# Replacements in a minibinder against a Paraburkholderia cupin domain-containing protein

Target: MQLLSMTPRIFKSPQPADFSAFSPVPQPVGQPVTQTRSTSESVPAPGMQVGIWEATPGVWHRQVTKREYSYFIEGHCFFTPYDGEPIEIKAGDSVFFPENSLGIWDIREVTRKAYLIMD

Starting binder: QSRAERVLRFWARELERLLPGKGEEFEALLEAGRFREAYRVARQAREYFPDEAFEMLEAALEERARRQ

In silico complex, binder last:
């Protein structure tokens, strides 16, 4: 097997079965409690992860641990860094999260994003 | 504006939203250089924030104190 030979990989629009089960977020603020699920894919590039992430309405504290580029497919939400102002995010927007982005997610509508996580 | 100042602004805003009047109190204490008291005001919201948020607050207050 040749480790240097790689073929481009397509990730088709996900079906419900491609997602994990919904799980409640660990540090919610009040109600409703956000549920998240993701497809999470491995790619043949060390330290990189890609997938589709989905979240239901709610507010919670979140650490974006690794550098992440995300394109928001659907929804409406805010991310407020602990050292910054609320960032309003709508479908069509992209966000780059620096390593260890600490802050608050406020999901106003069911939100879906495609993400690339980089070490 | 320094990162410390941005953290302090975040806290004033969130404290006022969660506990009306406390953001104003926090800001007044900061302007008076009463940093330990400002921290105590923020601790009234301890059930709403994880430890990491308070760690960042402590660092910001220490940085503010060094600049005076």
């Amino acid at each position: 097997m040749q480790l240097l030979s790689m073929t481009p990989r397509i990730f088709k629009s996900p079906q419900p079965a491609d997602f994990s089960a919904f799980s409640p977020v660990p540090q919610p603020v009040g109600q409703p409690v956000t549920q998240t699920r993701s497809t999470s894919e491995s790619v043949p590039a060390p330290g990189m992860q890609v997938g589709i992430w989905e979240a239901t309405p709610g507010v919670w504290h979140r650490q974006v641990t690794k550098r992440e580029y995300s394109y928001f497919i659907e929804g409406h939400c805010f991310f407020t860094p602990y050292d910054g102002e609320p960032i309003e995010i709508k479908a069509g927007d992209s966000v780059f999260f620096p390593e260890n982005s600490l802050g608050i997610w406020d999901i106003r509508e069911v939100t879906r994003k495609a993400y690339l996580i980089m070490d | 504006q320094s990162r410390a100042e941005r953290v302090l602004r975040f806290w004033a805003r969130e404290l006022e939203r969660l506990l009306p009047g406390k953001g104003e109190e926090f800001e007044a204490l900061l302007e008076a250089g009463r940093f330990r008291e400002a921290y105590r005001v923020a601790r009234q919201a301890r059930e709403y924030f994880p430890d990491e948020a308070f760690e960042m607050l402590e660092a910001a207050l220490e940085e503010r104190a060094r600049r005076q």

Every structure and outcome here is a model prediction, not an experimental result.

## Trial 1: R6A, V7L, R9K, E52Q

Q: How do R6A, V7L, R9K and E52Q affect the favourability of binding?

A: It is predicted to go down. In the starting design, binder R6 hydrogen-bonds to the backbone of target D83, V7 rests against D83, and R9 forms a salt bridge with target E85. Alanine cannot make that hydrogen bond, but the variant has no reliable placement, so the cause is uncertain.

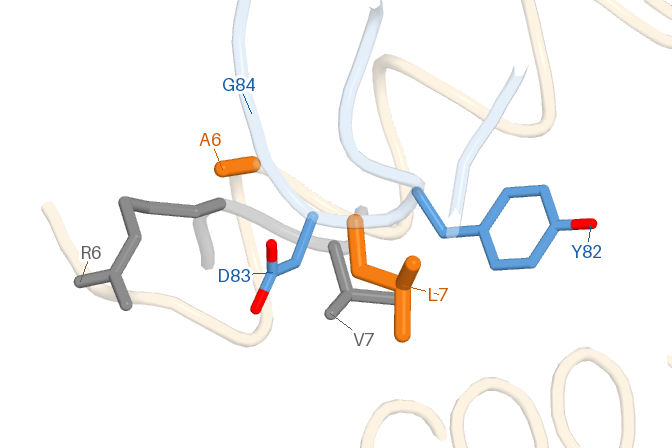
R6A and V7L near target Y82, D83 and G84, with old side chains gray, new ones orange and target residues blue. In every panel, a dashed line is a polar contact in that particular model; the text follows the consensus of the predictions, so the two can differ.

## Trial 2: R6K, V7A, R13E, Y48F

Q: What do R6K, V7A, R13E and Y48F do to the bound state?

A: It is predicted to be destabilised, with no dependable pose. R13E puts a negative charge where arginine paired with target E85, so repulsion may contribute.

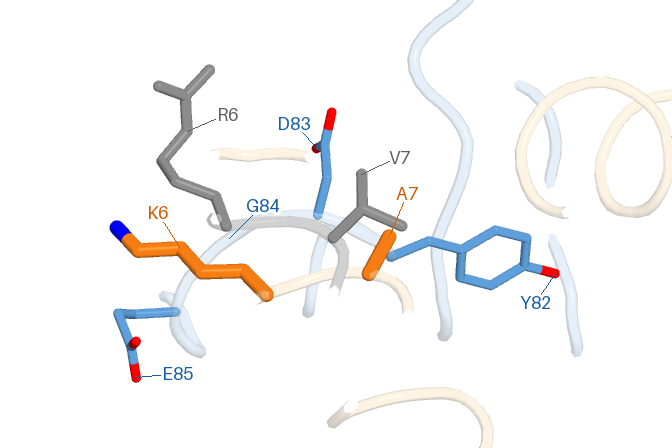
R6K and V7A near target D83 and G84.

## Trial 3: R6V, R9L, P50N

Q: Would swapping in R6V, R9L and P50N be an upgrade?

A: No, a predicted downgrade, with the placement unresolved. Hydrophobic side chains replace arginines facing acidic target D83 and E85, while the proline against target H61 also goes. Any of these could matter.

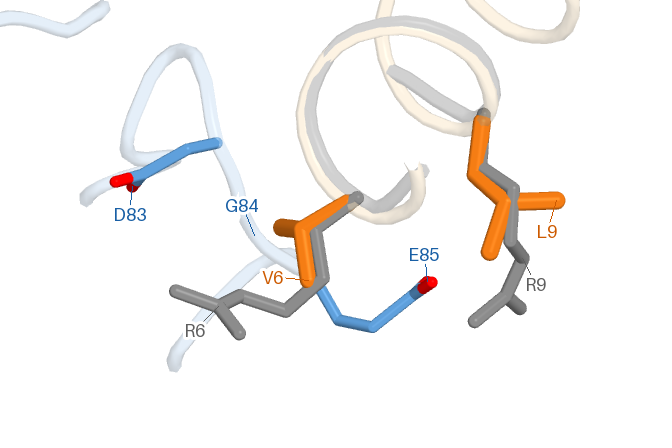
R6V and R9L, laid onto the earlier pose, near target D83 and E85.

## Trial 4: E52Y

Q: How does E52Y affect the favourability of binding?

A: It is predicted to go up. On binder helix 4, glutamate only grazes target L102, whereas tyrosine lies against Y82 and L102. An aromatic ring probably suits this hydrophobic patch better than a charge. Binder E14 and Y48 also gain contact with target I104 and V29, respectively. This becomes the running best.

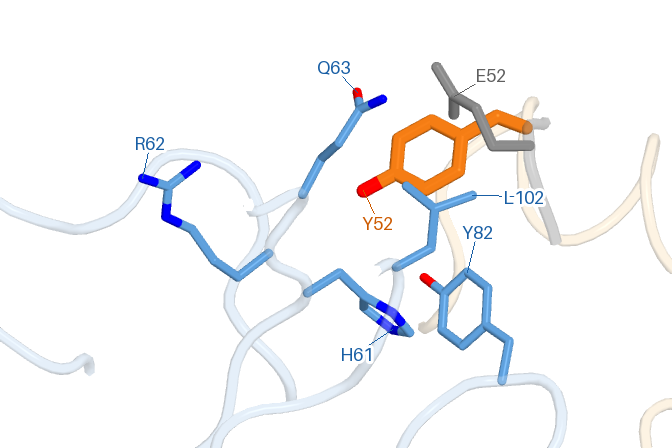
E52Y near target Y82 and L102.

## Trial 5: P50M

Q: What is the impact of P50M on the bound state?

A: It is predicted to be strongly destabilised. In the binder's loop, P50 sits against target Q27 and H61; with methionine, no reliable pose emerges. Proline's rigidity may help shape this version of the loop.

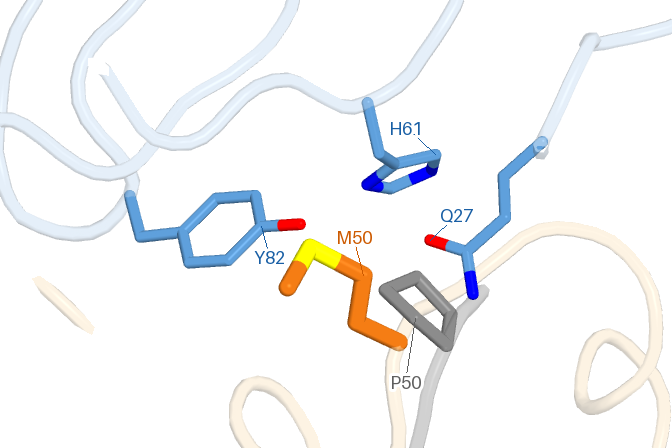
P50M near target Q27 and H61.

## Trial 6: F49D

Q: Suppose F49D is swapped in. Is that an upgrade?

A: No, a large predicted downgrade, leaving the pose uncertain. Binder F49 leans on target H61, and a charged aspartate may be costly to bury there.

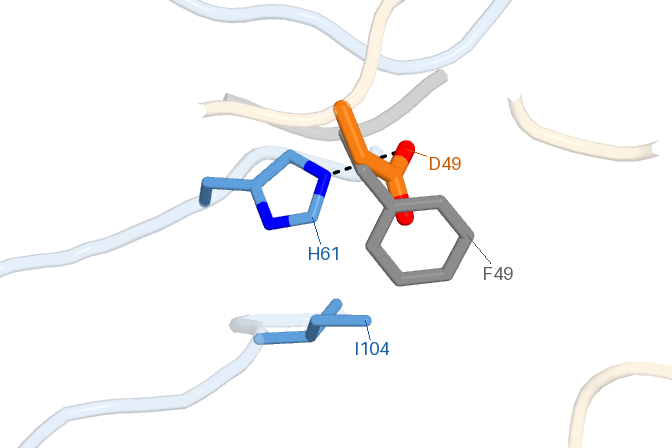
F49D near target H61 and I104.

## Trial 7: R13G

Q: How does binding respond to R13G?

A: Its predicted favourability falls sharply, and the placement becomes unreliable. Binder R13 hydrogen-bonds to the backbone of target G84 and pairs with E85. Glycine can do neither and may also loosen helix 1.

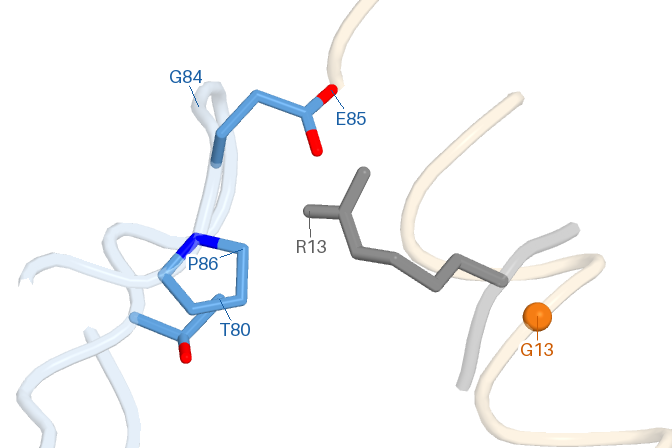
R13G near target G84 and E85.

## Trial 8: E14W

Q: How does E14W alter the bound state?

A: It is predicted to be greatly stabilised. Glutamate on helix 1 touches target I104; tryptophan covers both V59 and I104, plausibly burying more hydrophobic surface. Binder R17 gains a salt bridge with target D106, though it also nears the like-charged R108. Binder R13 loses its bond to target G84 but keeps its salt bridge. This is the new running best.

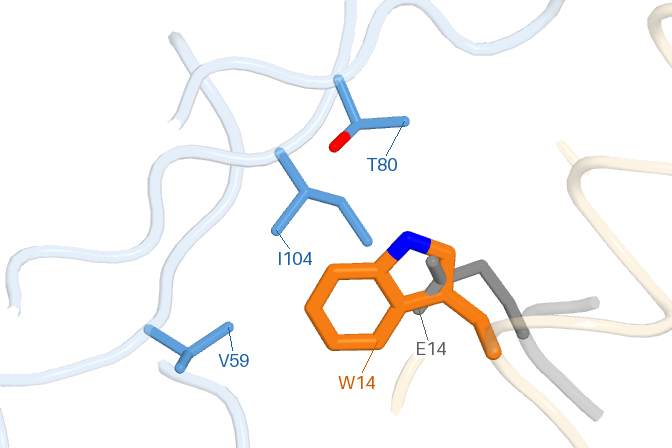
E14W near target V59 and I104.

## Trial 9: A12R, R43L, F49T, P50M

Q: Would A12R, R43L, F49T and P50M together be an upgrade?

A: Yes, a predicted upgrade, and all are carried forward. Binder positions 12 and 43 make no steady target contact. T49 gives up phenylalanine's hold on target I104 and only brushes H61, while M50 extends proline's H61 contact to Y82 and L102. Binder W14 gains target V29, though a few contacts elsewhere fade.

P50M alone fared badly, so context evidently matters. The smaller T49 may make room for methionine, but the other replacements, including the earlier E14W, could also be responsible.

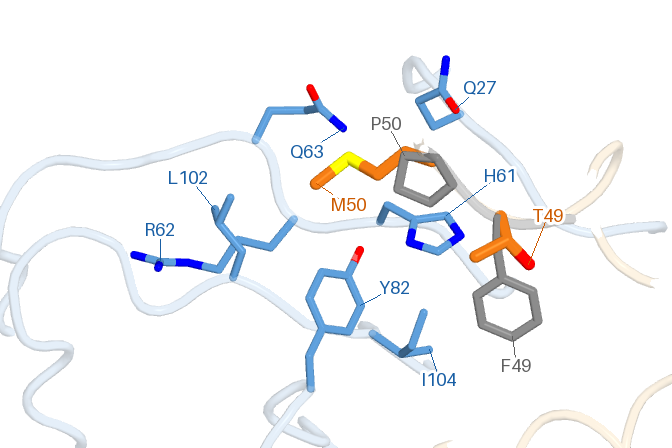
P50M and F49T near target H61, Y82, L102 and I104.

## Trial 10: F10V, M50L, Y52F

Q: How favourable is binding after F10V, M50L and Y52F?

A: Much less so, by prediction, with no trustworthy pose. All three original side chains touch target Y82, and binder F10 also covers T80 and I104. The replacements remain hydrophobic, suggesting that size, shape or tyrosine's hydroxyl also matters.

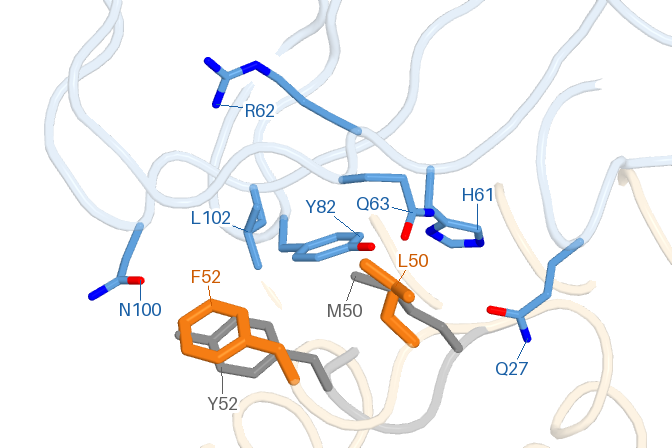
M50L and Y52F near target H61, Y82 and L102.

## Trial 11: R13Y, Y48F, Y52I

Q: How would you characterise the bound state with R13Y, Y48F and Y52I?

A: It is predicted to be heavily destabilised. Y13 touches target T80 and P86 but forfeits arginine's bonds to G84 and E85. I52 keeps target L102 but loses Y82, and binder M50 slips off both. F48 preserves tyrosine's contacts, making the other replacements likelier causes.

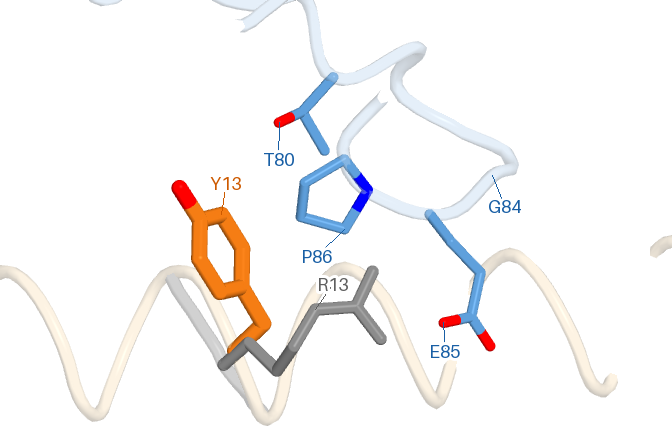
R13Y near target T80, G84, E85 and P86.

## Trial 12: R3Y, F10W, M56L

Q: Is swapping in R3Y, F10W and M56L an upgrade?

A: No, a major predicted downgrade. Y3 loses the salt bridge with target D83, although binder R6 gains one. W10 trades contact with target T80 for a hydrogen bond to the P81 backbone. L56 no longer reaches target D83, and M50 leaves L102. The new polar bonds apparently fail to compensate.

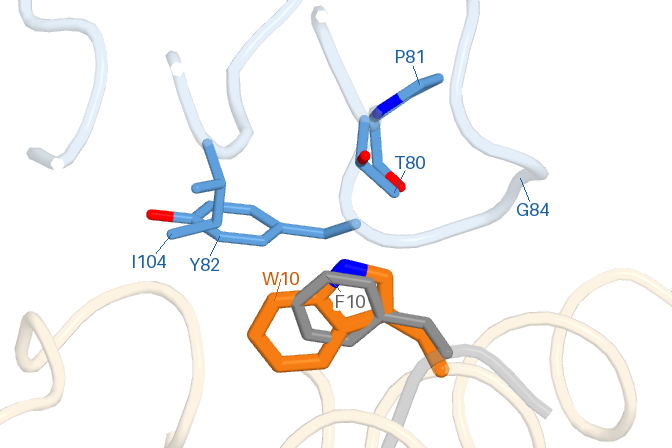
F10W near target T80, P81, Y82 and I104.

## Trial 13: R6I, R9Q, F10M

Q: What happens to the favourability of binding with R6I, R9Q and F10M?

A: It is predicted to drop steeply, and the pose is unresolved. Helix 1 loses positive charges facing target D83 and E85, along with the ring against Y82 and I104. Their effects cannot be separated.

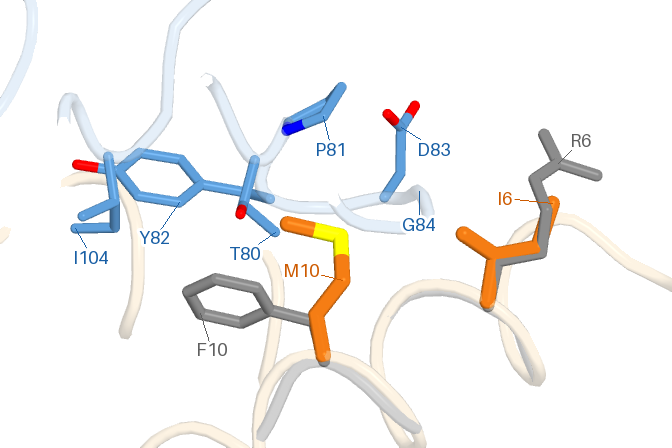
F10M and R6I, laid onto the earlier pose, near target Y82, D83 and I104.

## Trial 14: M56I

Q: What does M56I do to the bound state?

A: It is predicted to be destabilised. Methionine on helix 4 spans target Y82 and D83, but isoleucine touches only Y82. L56 fell short in the same way, suggesting that reach matters here.

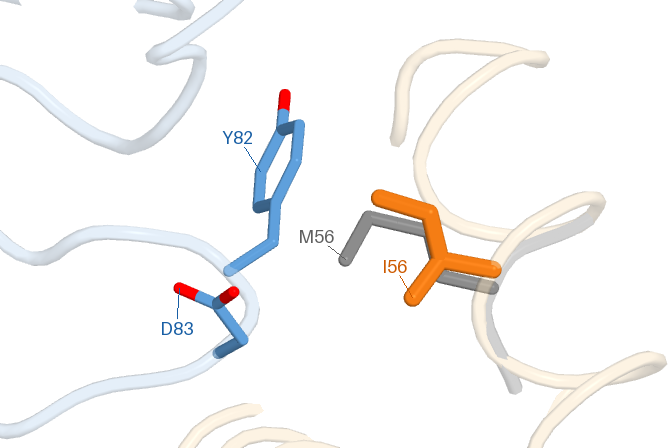
M56I near target Y82 and D83.

## Trial 15: R9S, Q44E, Y48L

Q: Suppose R9S, Q44E and Y48L are swapped in. Is that an upgrade?

A: Yes, a predicted upgrade, giving a new running best. S9 surrenders the salt bridge with target E85, and binder position 44 stays clear of the target. L48 retains tyrosine's contact with target V29 and its backbone hydrogen bond to H61. These contacts do not explain the gain, but R9's salt bridge appears dispensable.

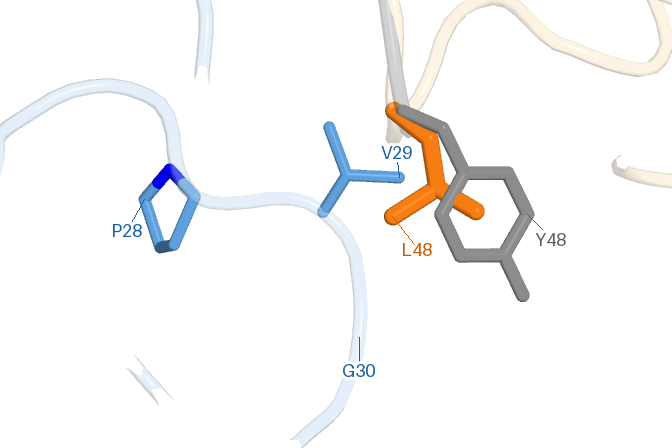
Y48L near target P28, V29 and G30.

## Trial 16: R6K, R13Q, R17Y

Q: How do R6K, R13Q and R17Y affect the favourability of binding?

A: It is predicted to go far down. K6 still touches target D83 but loses the bond to its backbone. Q13 offers target E85 a hydrogen bond in place of a salt bridge and releases G84, while Y17 abandons D106. Weaker charge pairing is a plausible cause.

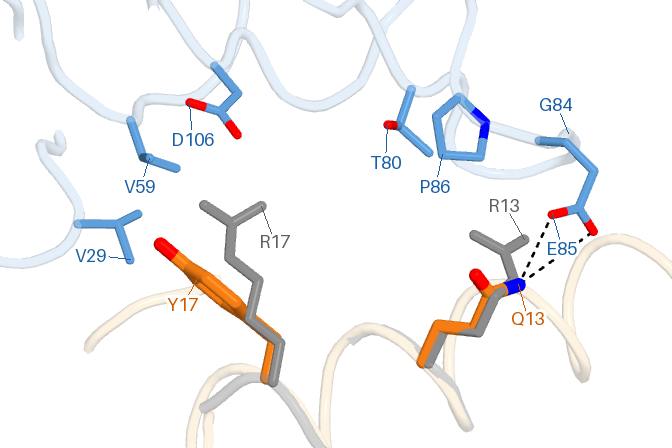
R13Q and R17Y near target G84, E85 and D106.

## Trial 17: L18F

Q: What is the impact of L18F on the bound state?

A: It is predicted to be markedly destabilised. Phenylalanine presses against target V29, which leucine merely skims, and binder W14 gains target H61. However, binder M50 loses target L102, and binder R17 approaches the positive target R108. The extra bulk may shift the fit unfavourably.

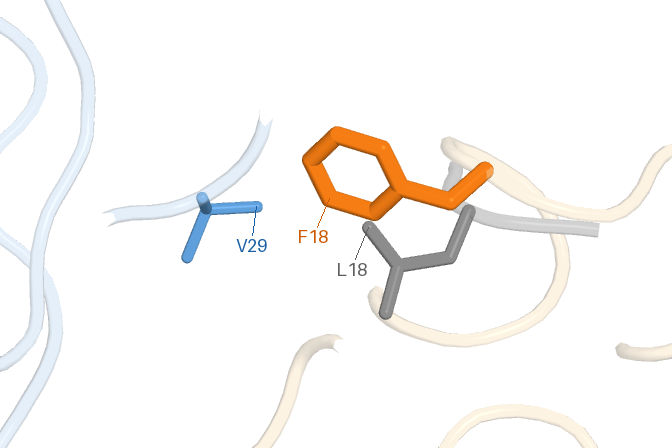
L18F near target V29.

## Trial 18: R3E, S9T, Y52M

Q: Would R3E, S9T and Y52M be an upgrade?

A: No, a large predicted downgrade, without a dependable placement. R3E reverses a charge paired with target D83, and Y52M removes the ring against Y82 and L102. Either seems likelier to matter than S9T, where serine hardly reaches target E85.

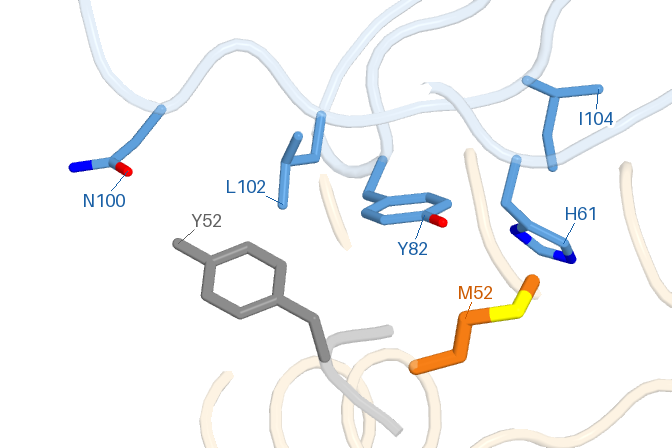
Y52M, laid onto the earlier pose, near target Y82 and L102.

## The final design

The overall best comes from trial 15 and carries R9S, A12R, E14W, R43L, Q44E, Y48L, F49T, P50M and E52Y. It is predicted to bind far better than the start, with a confidently modelled interface.

Final binder: QSRAERVLSFWRRWLERLLPGKGEEFEALLEAGRFREAYRVALEARELTMDYAFEMLEAALEERARRQ

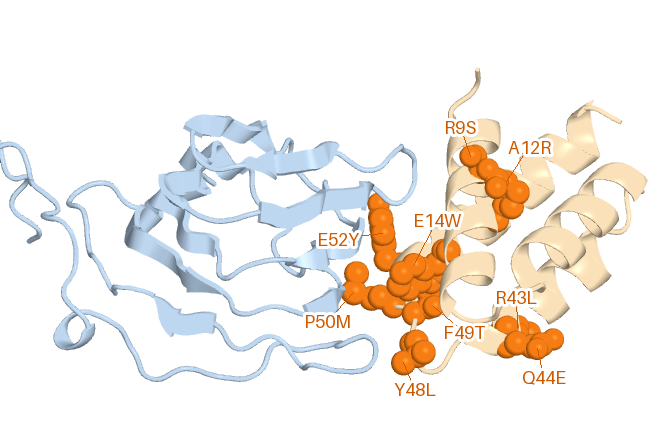
The final complex, with the target pale blue, the binder pale orange and side chains that differ from the start as orange spheres.

## What this target wants from a binder

The predictions favour covering the target's hydrophobic surface with large side chains: binder F10 against T80, Y82 and I104, W14 against V29 and I104, and Y52 against Y82 and L102. Of these, W14 and Y52 have support from single replacements. Methionine's reach suits binder position 56, and also 50 in the final loop. Leucine suffices at 48, where the hydrogen bond to target H61 comes from the backbone.

They also favour arginines facing the target's acidic residues: binder R3 and R6 at D83, R13 at G84 and E85, and R17 at D106. Only R13 is tested alone, and position 9 needs no charge.

They disfavour removing or reversing those retained charges, aspartate at binder position 49, shorter branched side chains at 56, and phenylalanine at 18, where added contact comes with poorer predicted binding.